# Reading an antibody interface with a RelE/StbE family toxin

An arginine projects from a helix of the target, a RelE/StbE family addiction module toxin, amid glutamates and exposed hydrophobic side chains. The binder at this site is an antibody Fv. All structures and binding effects described here come from computation rather than experiment.

Target sequence: MHLISMKAILDAVNTFPHHKEELLLLGRVIEKGNCPTPAALKKLYPTLDNFKYLDKHYIIDIANNNLRVVALIFFESQKFYVRHVFTHKEYDRFTDKHRAKGKK

Starting binder: VH: EVQLVQSGAEVKKPGSSVKVSCKASGYDFRYYIVSWVRQAPGQGLEWMGEIMPVIDETYYAQKFQGRVTITADESTSTAYMELSSLRSEDTAVYYCARTPISLRFVLDYWGQGTLVTVSS VL: NFMLTQPHSVSESPGKTVTISCTRSSGEISGSRVQWYQQRPGSAPTTVIYRGSNRPSGVPDRFSGSIDSSSNSASLTISGLKTEDEADYYCQSGDFSLKVSVFGGGTKLTVL

Backbone model:
Amino acid sequence: MHLISMKAILDAVNTFPHHKEELLLLGRVIEKGNCPTPAALKKLYPTLDNFKYLDKHYIIDIANNNLRVVALIFFESQKFYVRHVFTHKEYDRFTDKHRAKGKK
Amino acid sequence: EVQLVQSGAEVKKPGSSVKVSCKASGYDFRYYIVSWVRQAPGQGLEWMGEIMPVIDETYYAQKFQGRVTITADESTSTAYMELSSLRSEDTAVYYCARTPISLRFVLDYWGQGTLVTVSS
Amino acid sequence: NFMLTQPHSVSESPGKTVTISCTRSSGEISGSRVQWYQQRPGSAPTTVIYRGSNRPSGVPDRFSGSIDSSSNSASLTISGLKTEDEADYYCQSGDFSLKVSVFGGGTKLTVL
Repeated sequence: MHLISMKAILDAVNTFPHHKEELLLLGRVIEKGNCPTPAALKKLYPTLDNFKYLDKHYIIDIANNNLRVVALIFFESQKFYVRHVFTHKEYDRFTDKHRAKGKK
Repeated sequence: EVQLVQSGAEVKKPGSSVKVSCKASGYDFRYYIVSWVRQAPGQGLEWMGEIMPVIDETYYAQKFQGRVTITADESTSTAYMELSSLRSEDTAVYYCARTPISLRFVLDYWGQGTLVTVSS
Repeated sequence: NFMLTQPHSVSESPGKTVTISCTRSSGEISGSRVQWYQQRPGSAPTTVIYRGSNRPSGVPDRFSGSIDSSSNSASLTISGLKTEDEADYYCQSGDFSLKVSVFGGGTKLTVL
């Protein structure tokens, strides 16, 4: 897939320097990996799941579940946008915000 | 069923090379790491290195750097480990093992092992 | 680079509990990165614990793993020992920054 917004990964490296190598590995795997479908990507990252509040958004846990990546993924055009890299607490606040705005 | 089937036992002379094969089946070979571990008679396990076929990256233990070459052939789902300049202390059972990329360093399935004997 | 230190041998009676330690020499032990392998004589190793405390399918729940950050060590605990548990046990850990994996020296478990 074509990794777009490398800046989000680099910003996460600055915020989470302990997880630099896992963050950079994710970038290399997305760029060089051939993942034409969600099923193919889930083979690499079994925690891949849909983010229920935003269309085409996905979540992936990395760094032994210490970090959660929110990505916008277009499998048809093979584009991968890193939107956020969160801790568990940051992700919970993010989902609370979207749940309050979403149609219920 | 996940399986890793290794090539047969070998007897080598000092100074020669050996190439051990590891054929994978029951999973998508490209998306998993293959790791190599050896065990000398009566000794413990020793990590030699690994290959990540999906990104074509290879890492070696410093002890083996310059003597070991790990490769993969995706078309045959086979990994190879070649050890050169063999010495008698290289006599060991050589194992391949599978590692999920999301569980880096976890060896979840092991090959049966290949005995390499180095003797004059 | 770092080392993982295990006792050379442990022994205990059937039905009892044994704990095998694994201490990291330098750098912090990451509980989520420690594996335990069982090896019976003449056989390939098999995974009994991965990422500190997880059991693969088919491994009995009497096998458990834990981490003690204060002593920089991991432990494998086997309760309700059976004679079939007699084997060599290896801890193993990787380091993402060093891009290496290390095995402990191994522990021979004898069940008497």

Binder residues are marked HC (heavy chain) or LC (light chain) and numbered sequentially along each chain; unmarked residues belong to the target. Each variant is compared with the parent sequence, the best design up to that point.

## HC S102T

HC S102T, placed in the parent sequence, unfavorably shifts predicted binding. This CDR-H3 serine rests against target Y45. Threonine's extra methyl may crowd the spot, but the variant cannot be positioned reliably, so its contacts are unknown.

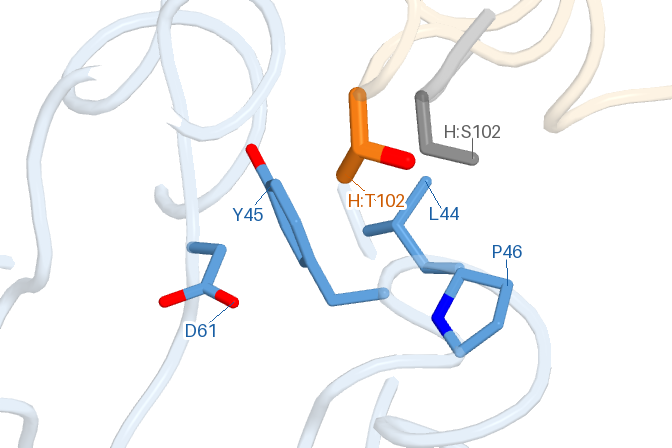
HC S102T, with the old side chain gray, the new one orange, and target L44, Y45, P46 and D61 blue. These views use one predicted model apiece and draw its polar contacts as dashes; the text goes by what most predictions agree on, which may be fewer bonds.

## LC S32H

LC S32H may leave the binder about as potent as the parent sequence, by prediction. The CDR-L1 serine only grazes target N64, and histidine finds no lasting partner, so little is gained or lost. Serine stays.

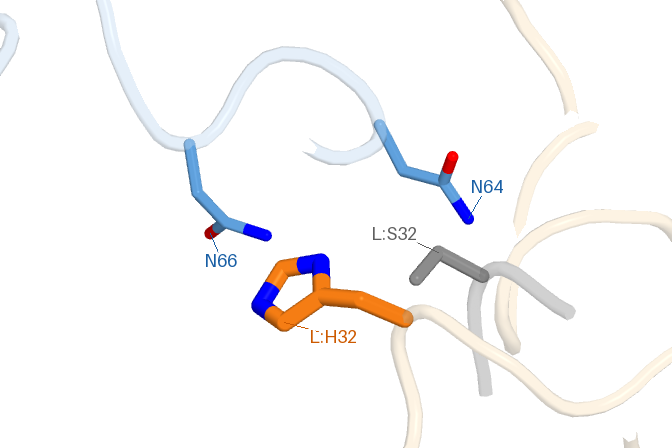
LC S32H with target N64 and N66.

## HC D28Q

After HC D28Q, computed affinity holds. The CDR-H1 aspartate forms a salt bridge with target K43, whereas neutral glutamine simply lies against it. The charge pair therefore seems to contribute little. The parent sequence keeps aspartate.

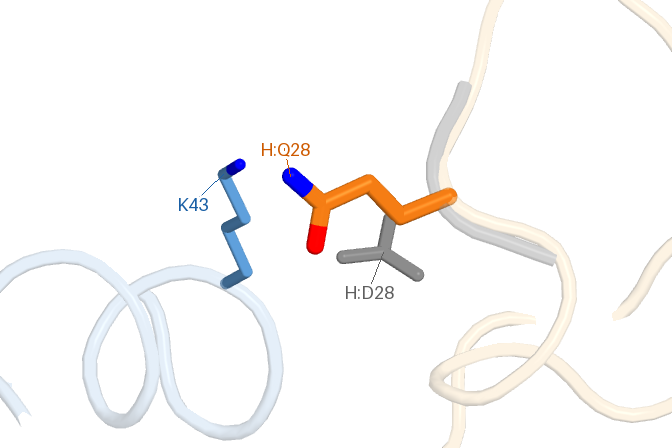
HC D28Q with target K43.

## HC Y31R

The HC Y31R variant is predicted to bind about equally well. Both CDR-H1 residues touch target L44 and hydrogen-bond to the N34 backbone. Arginine also bonds to the G33 backbone, but the bridge from HC D28 to K43 disappears, perhaps offsetting the gain. Tyrosine stays.

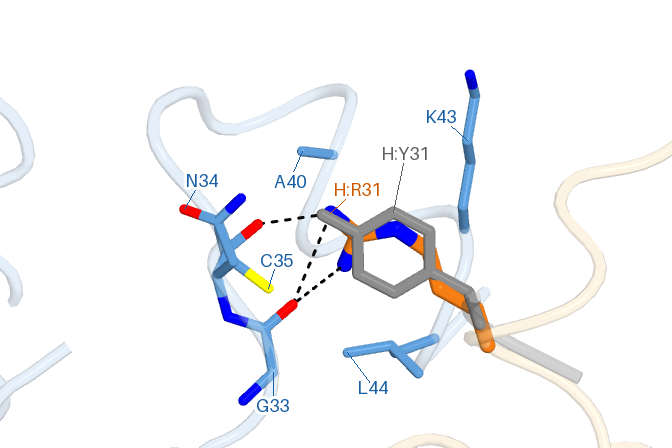
HC Y31R with target G33, N34, C35, A40, K43 and L44.

## HC E57Q

HC E57Q shifts modelled binding sharply for the worse. The CDR-H2 glutamate forms a salt bridge with target R28, the helix arginine. Glutamine has similar size but no charge, which suggests that this pairing matters, although the variant yields no dependable structure to inspect.

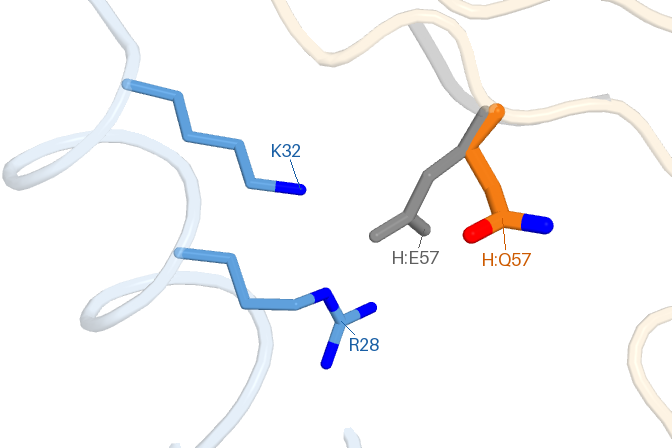
HC E57Q laid onto the parent's pose, with target R28 and K32.

## LC R33Y

LC R33Y may render the binder more potent, according to the prediction. The CDR-L1 arginine hardly reaches target N64. Tyrosine settles against it and hydrogen-bonds to E22, while neighboring LC S32 gains a backbone hydrogen bond to N64. A rigid ring with a polar tip seems to fit here better than a flexible cation. The change is carried forward.

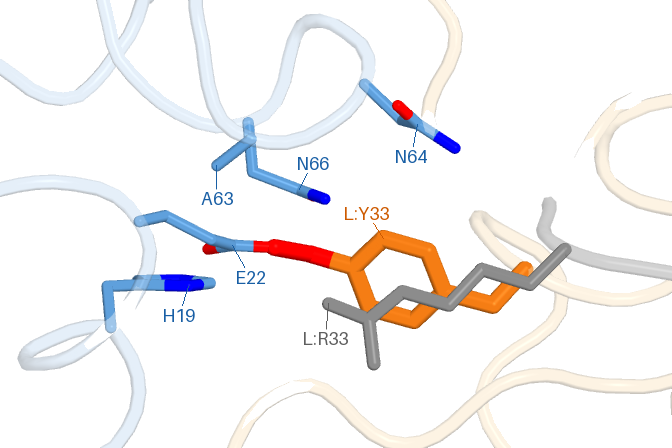
LC R33Y with target H19, E22, A63, N64 and N66.

## HC E57D

As a result of HC E57D, predicted affinity drops steeply. Aspartate retains the salt bridge to target R28 but, being one methylene shorter, loses glutamate's close packing against it. Together with the glutamine variant, this suggests that the position needs both charge and reach.

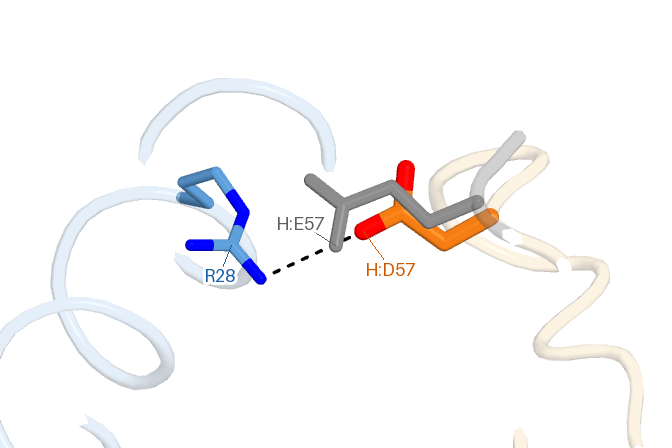
HC E57D with target R28.

## HC Y32F

The HC Y32F variant is expected to bind much like the parent sequence. Either CDR-H1 ring merely brushes target K43, so the hydroxyl appears to add little. The change is not kept.

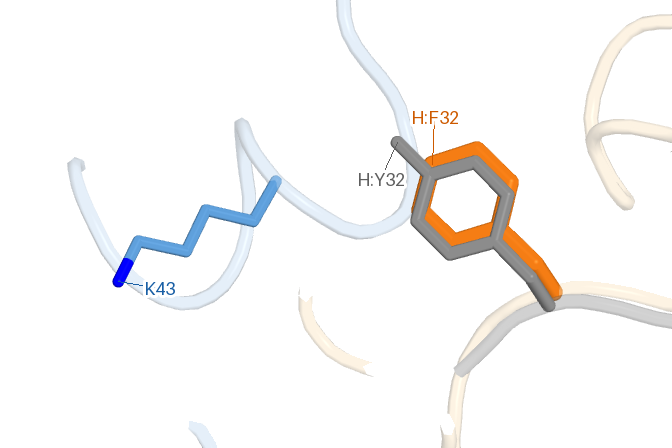
HC Y32F with target K43.

## HC Y31W

Placing HC Y31W in the parent sequence shifts computed binding unfavorably. Tryptophan still meets target L44 but loses the hydrogen bond to the N34 backbone. Tyrosine and arginine both make that bond and fare alike, so it probably matters more than having a ring.

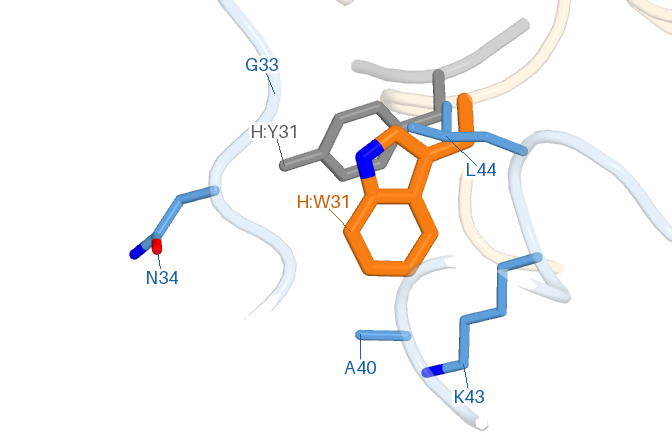
HC Y31W with target G33, N34, A40, K43 and L44.

## HC M52I

HC M52I may leave predicted potency about level. The CDR-H2 methionine sits against target L25, which isoleucine only skims. The looser contact carries no evident cost, and methionine stays.

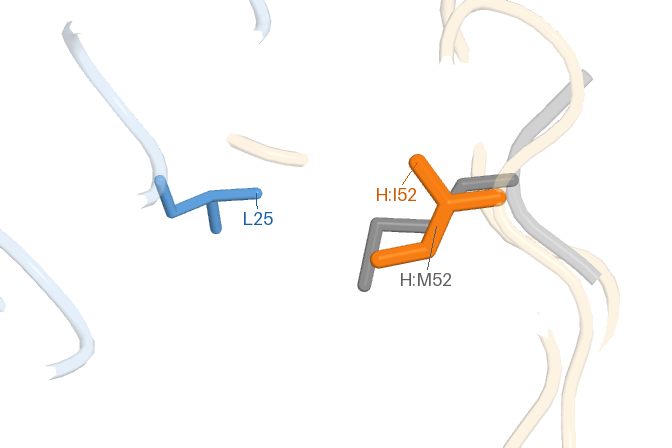
HC M52I with target L25.

## LC F96T

As a result of LC F96T, modelled affinity increases. The CDR-L3 phenylalanine covers target E21, E22 and L25, while threonine touches only E22. However, HC R104 now forms a salt bridge with E22 and contacts L25, and LC R51 reaches N65. Removing the ring plausibly opens this acidic patch to a better-matched partner. The change joins the parent sequence.

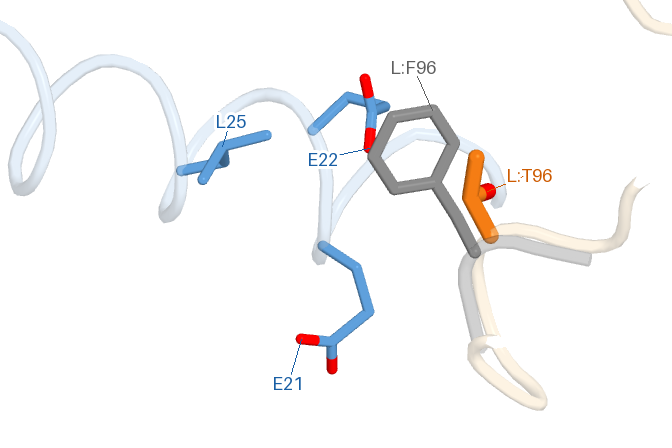
LC F96T with target E21, E22 and L25.

## HC M52L

The HC M52L variant is predicted to bind worse. Leucine trades methionine's firm contact with target L25 for glancing ones with L25 and V29, while HC I101 gains contact with Y45. Isoleucine loosens the L25 contact without penalty in an earlier parent sequence, so the contacts alone do not explain this loss.

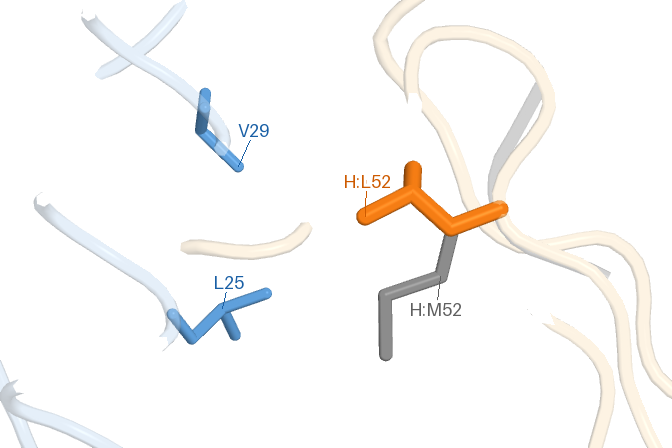
HC M52L with target L25 and V29.

## HC P100M

HC P100M favorably shifts predicted binding. The CDR-H3 proline has no stable target partner, whereas methionine reaches P46. Nearby, HC S102 gains contact with Y45 and a backbone-to-backbone hydrogen bond with N64, and HC L103 also meets N64, although HC R104 leaves L25. Both the longer hydrophobic side chain and release from proline's backbone constraint may help. The change is kept.

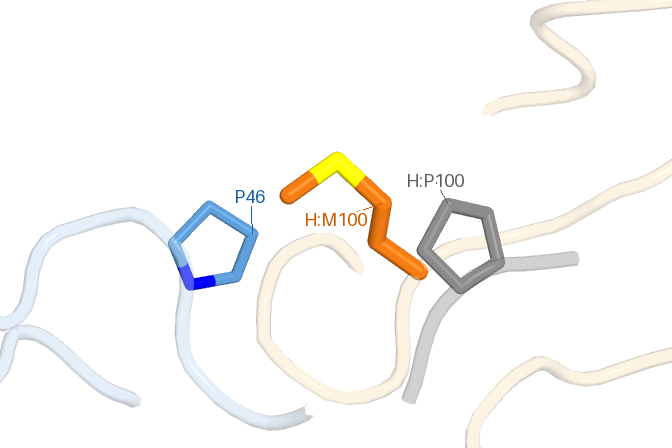
HC P100M with target P46.

## HC V54Y

HC V54Y may render the binder less potent, as modelled. The CDR-H2 valine nestles against target V29 and K32. Tyrosine adds contacts with G33 and L44 and a hydrogen bond to the G33 backbone, and HC D28 bridges to K43. Yet HC R30 and HC Y31 lose their bonds to the K32 and N34 backbones, and HC I55 leaves R28. The bulky ring apparently displaces interactions worth more than those it brings.

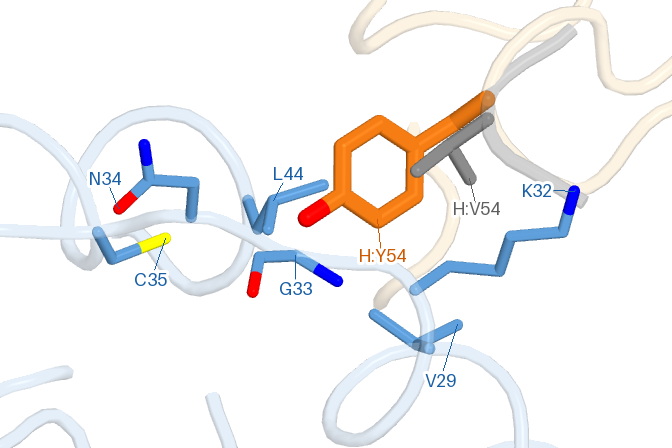
HC V54Y with target V29, K32, G33, N34, C35 and L44.

## LC S32D

With LC S32D, computed affinity decreases. Aspartate preserves serine's hydrogen bonds to target N64 and N66 and presses against N66, while LC R51 gains a bond to the N64 backbone. These contacts do not account for the decline; the cost of drawing a charge out of water is one possibility.

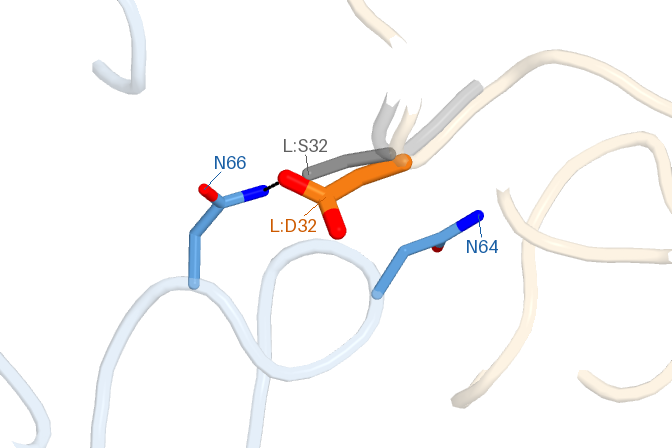
LC S32D with target N64 and N66.

## HC I55V

The HC I55V variant is expected to bind about equally well. Both CDR-H2 side chains lie across target R28, V29 and K32, so isoleucine's extra carbon seems dispensable. The parent sequence is unchanged.

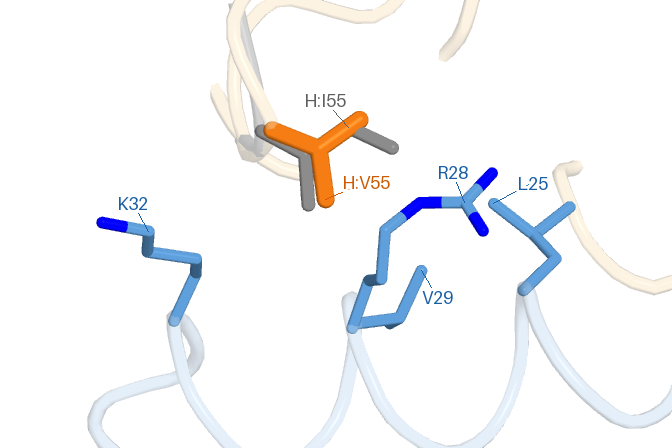
HC I55V with target L25, R28, V29 and K32.

## HC R104G

HC R104G produces a large unfavorable shift in predicted binding. The CDR-H3 arginine lies along target E22, forms a salt bridge with it, and makes a backbone hydrogen bond to N64. Glycine removes the charged side chain and may loosen the loop, though no trustworthy bound structure is available to separate these effects.

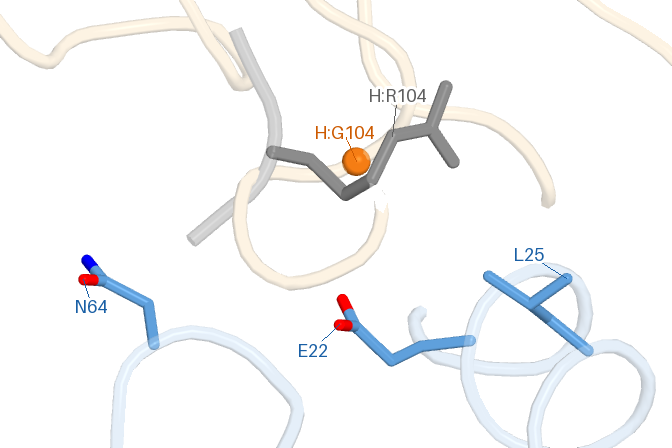
HC R104G with target E22, L25 and N64.

## The resulting design: LC R33Y, LC F96T and HC P100M

The best design carries these three changes and is predicted to bind far better than the start, with a confidently modelled interface.

Final binder: VH: EVQLVQSGAEVKKPGSSVKVSCKASGYDFRYYIVSWVRQAPGQGLEWMGEIMPVIDETYYAQKFQGRVTITADESTSTAYMELSSLRSEDTAVYYCARTMISLRFVLDYWGQGTLVTVSS VL: NFMLTQPHSVSESPGKTVTISCTRSSGEISGSYVQWYQQRPGSAPTTVIYRGSNRPSGVPDRFSGSIDSSSNSASLTISGLKTEDEADYYCQSGDTSLKVSVFGGGTKLTVL

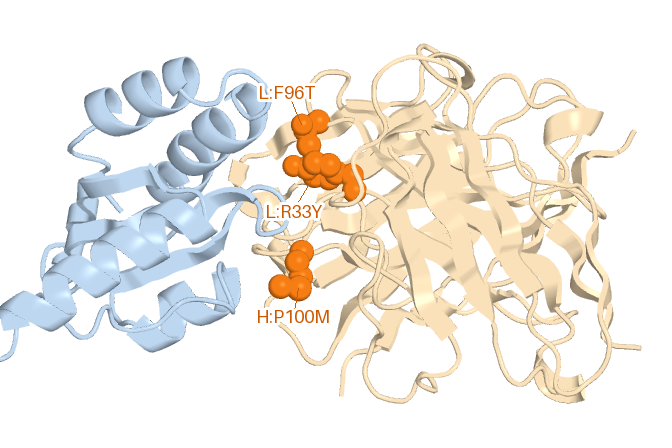
The whole final complex, with the target pale blue, the binder pale orange, and side chains that differ from the start as orange spheres.

## What this target wants from a binder

The predictions favor long, oppositely charged partners for two helix residues: glutamate at HC 57 for target R28, and arginine at HC 104 for target E22. Charge pairing with K43 appears optional.

Around these anchors, they favor hydrophobic side chains: methionine at HC 100 against P46, methionine or isoleucine at HC 52 near L25, valine at HC 54, and isoleucine or valine at HC 55 along V29 and K32. HC 31 does best with a hydrogen-bond donor that reaches the N34 backbone. Tyrosine at LC 33 and a neutral residue such as serine at LC 32 suit the region around N64, while a small threonine at LC 96 seems to leave HC R104 room.

The predictions argue against neutralizing or shortening HC E57, removing the HC R104 side chain, or placing an acid at LC 32. They also disfavor tryptophan at HC 31, leucine at HC 52, tyrosine at HC 54 and threonine at HC 102. Judge each change by what its neighbors gain or lose as well as by its own contacts.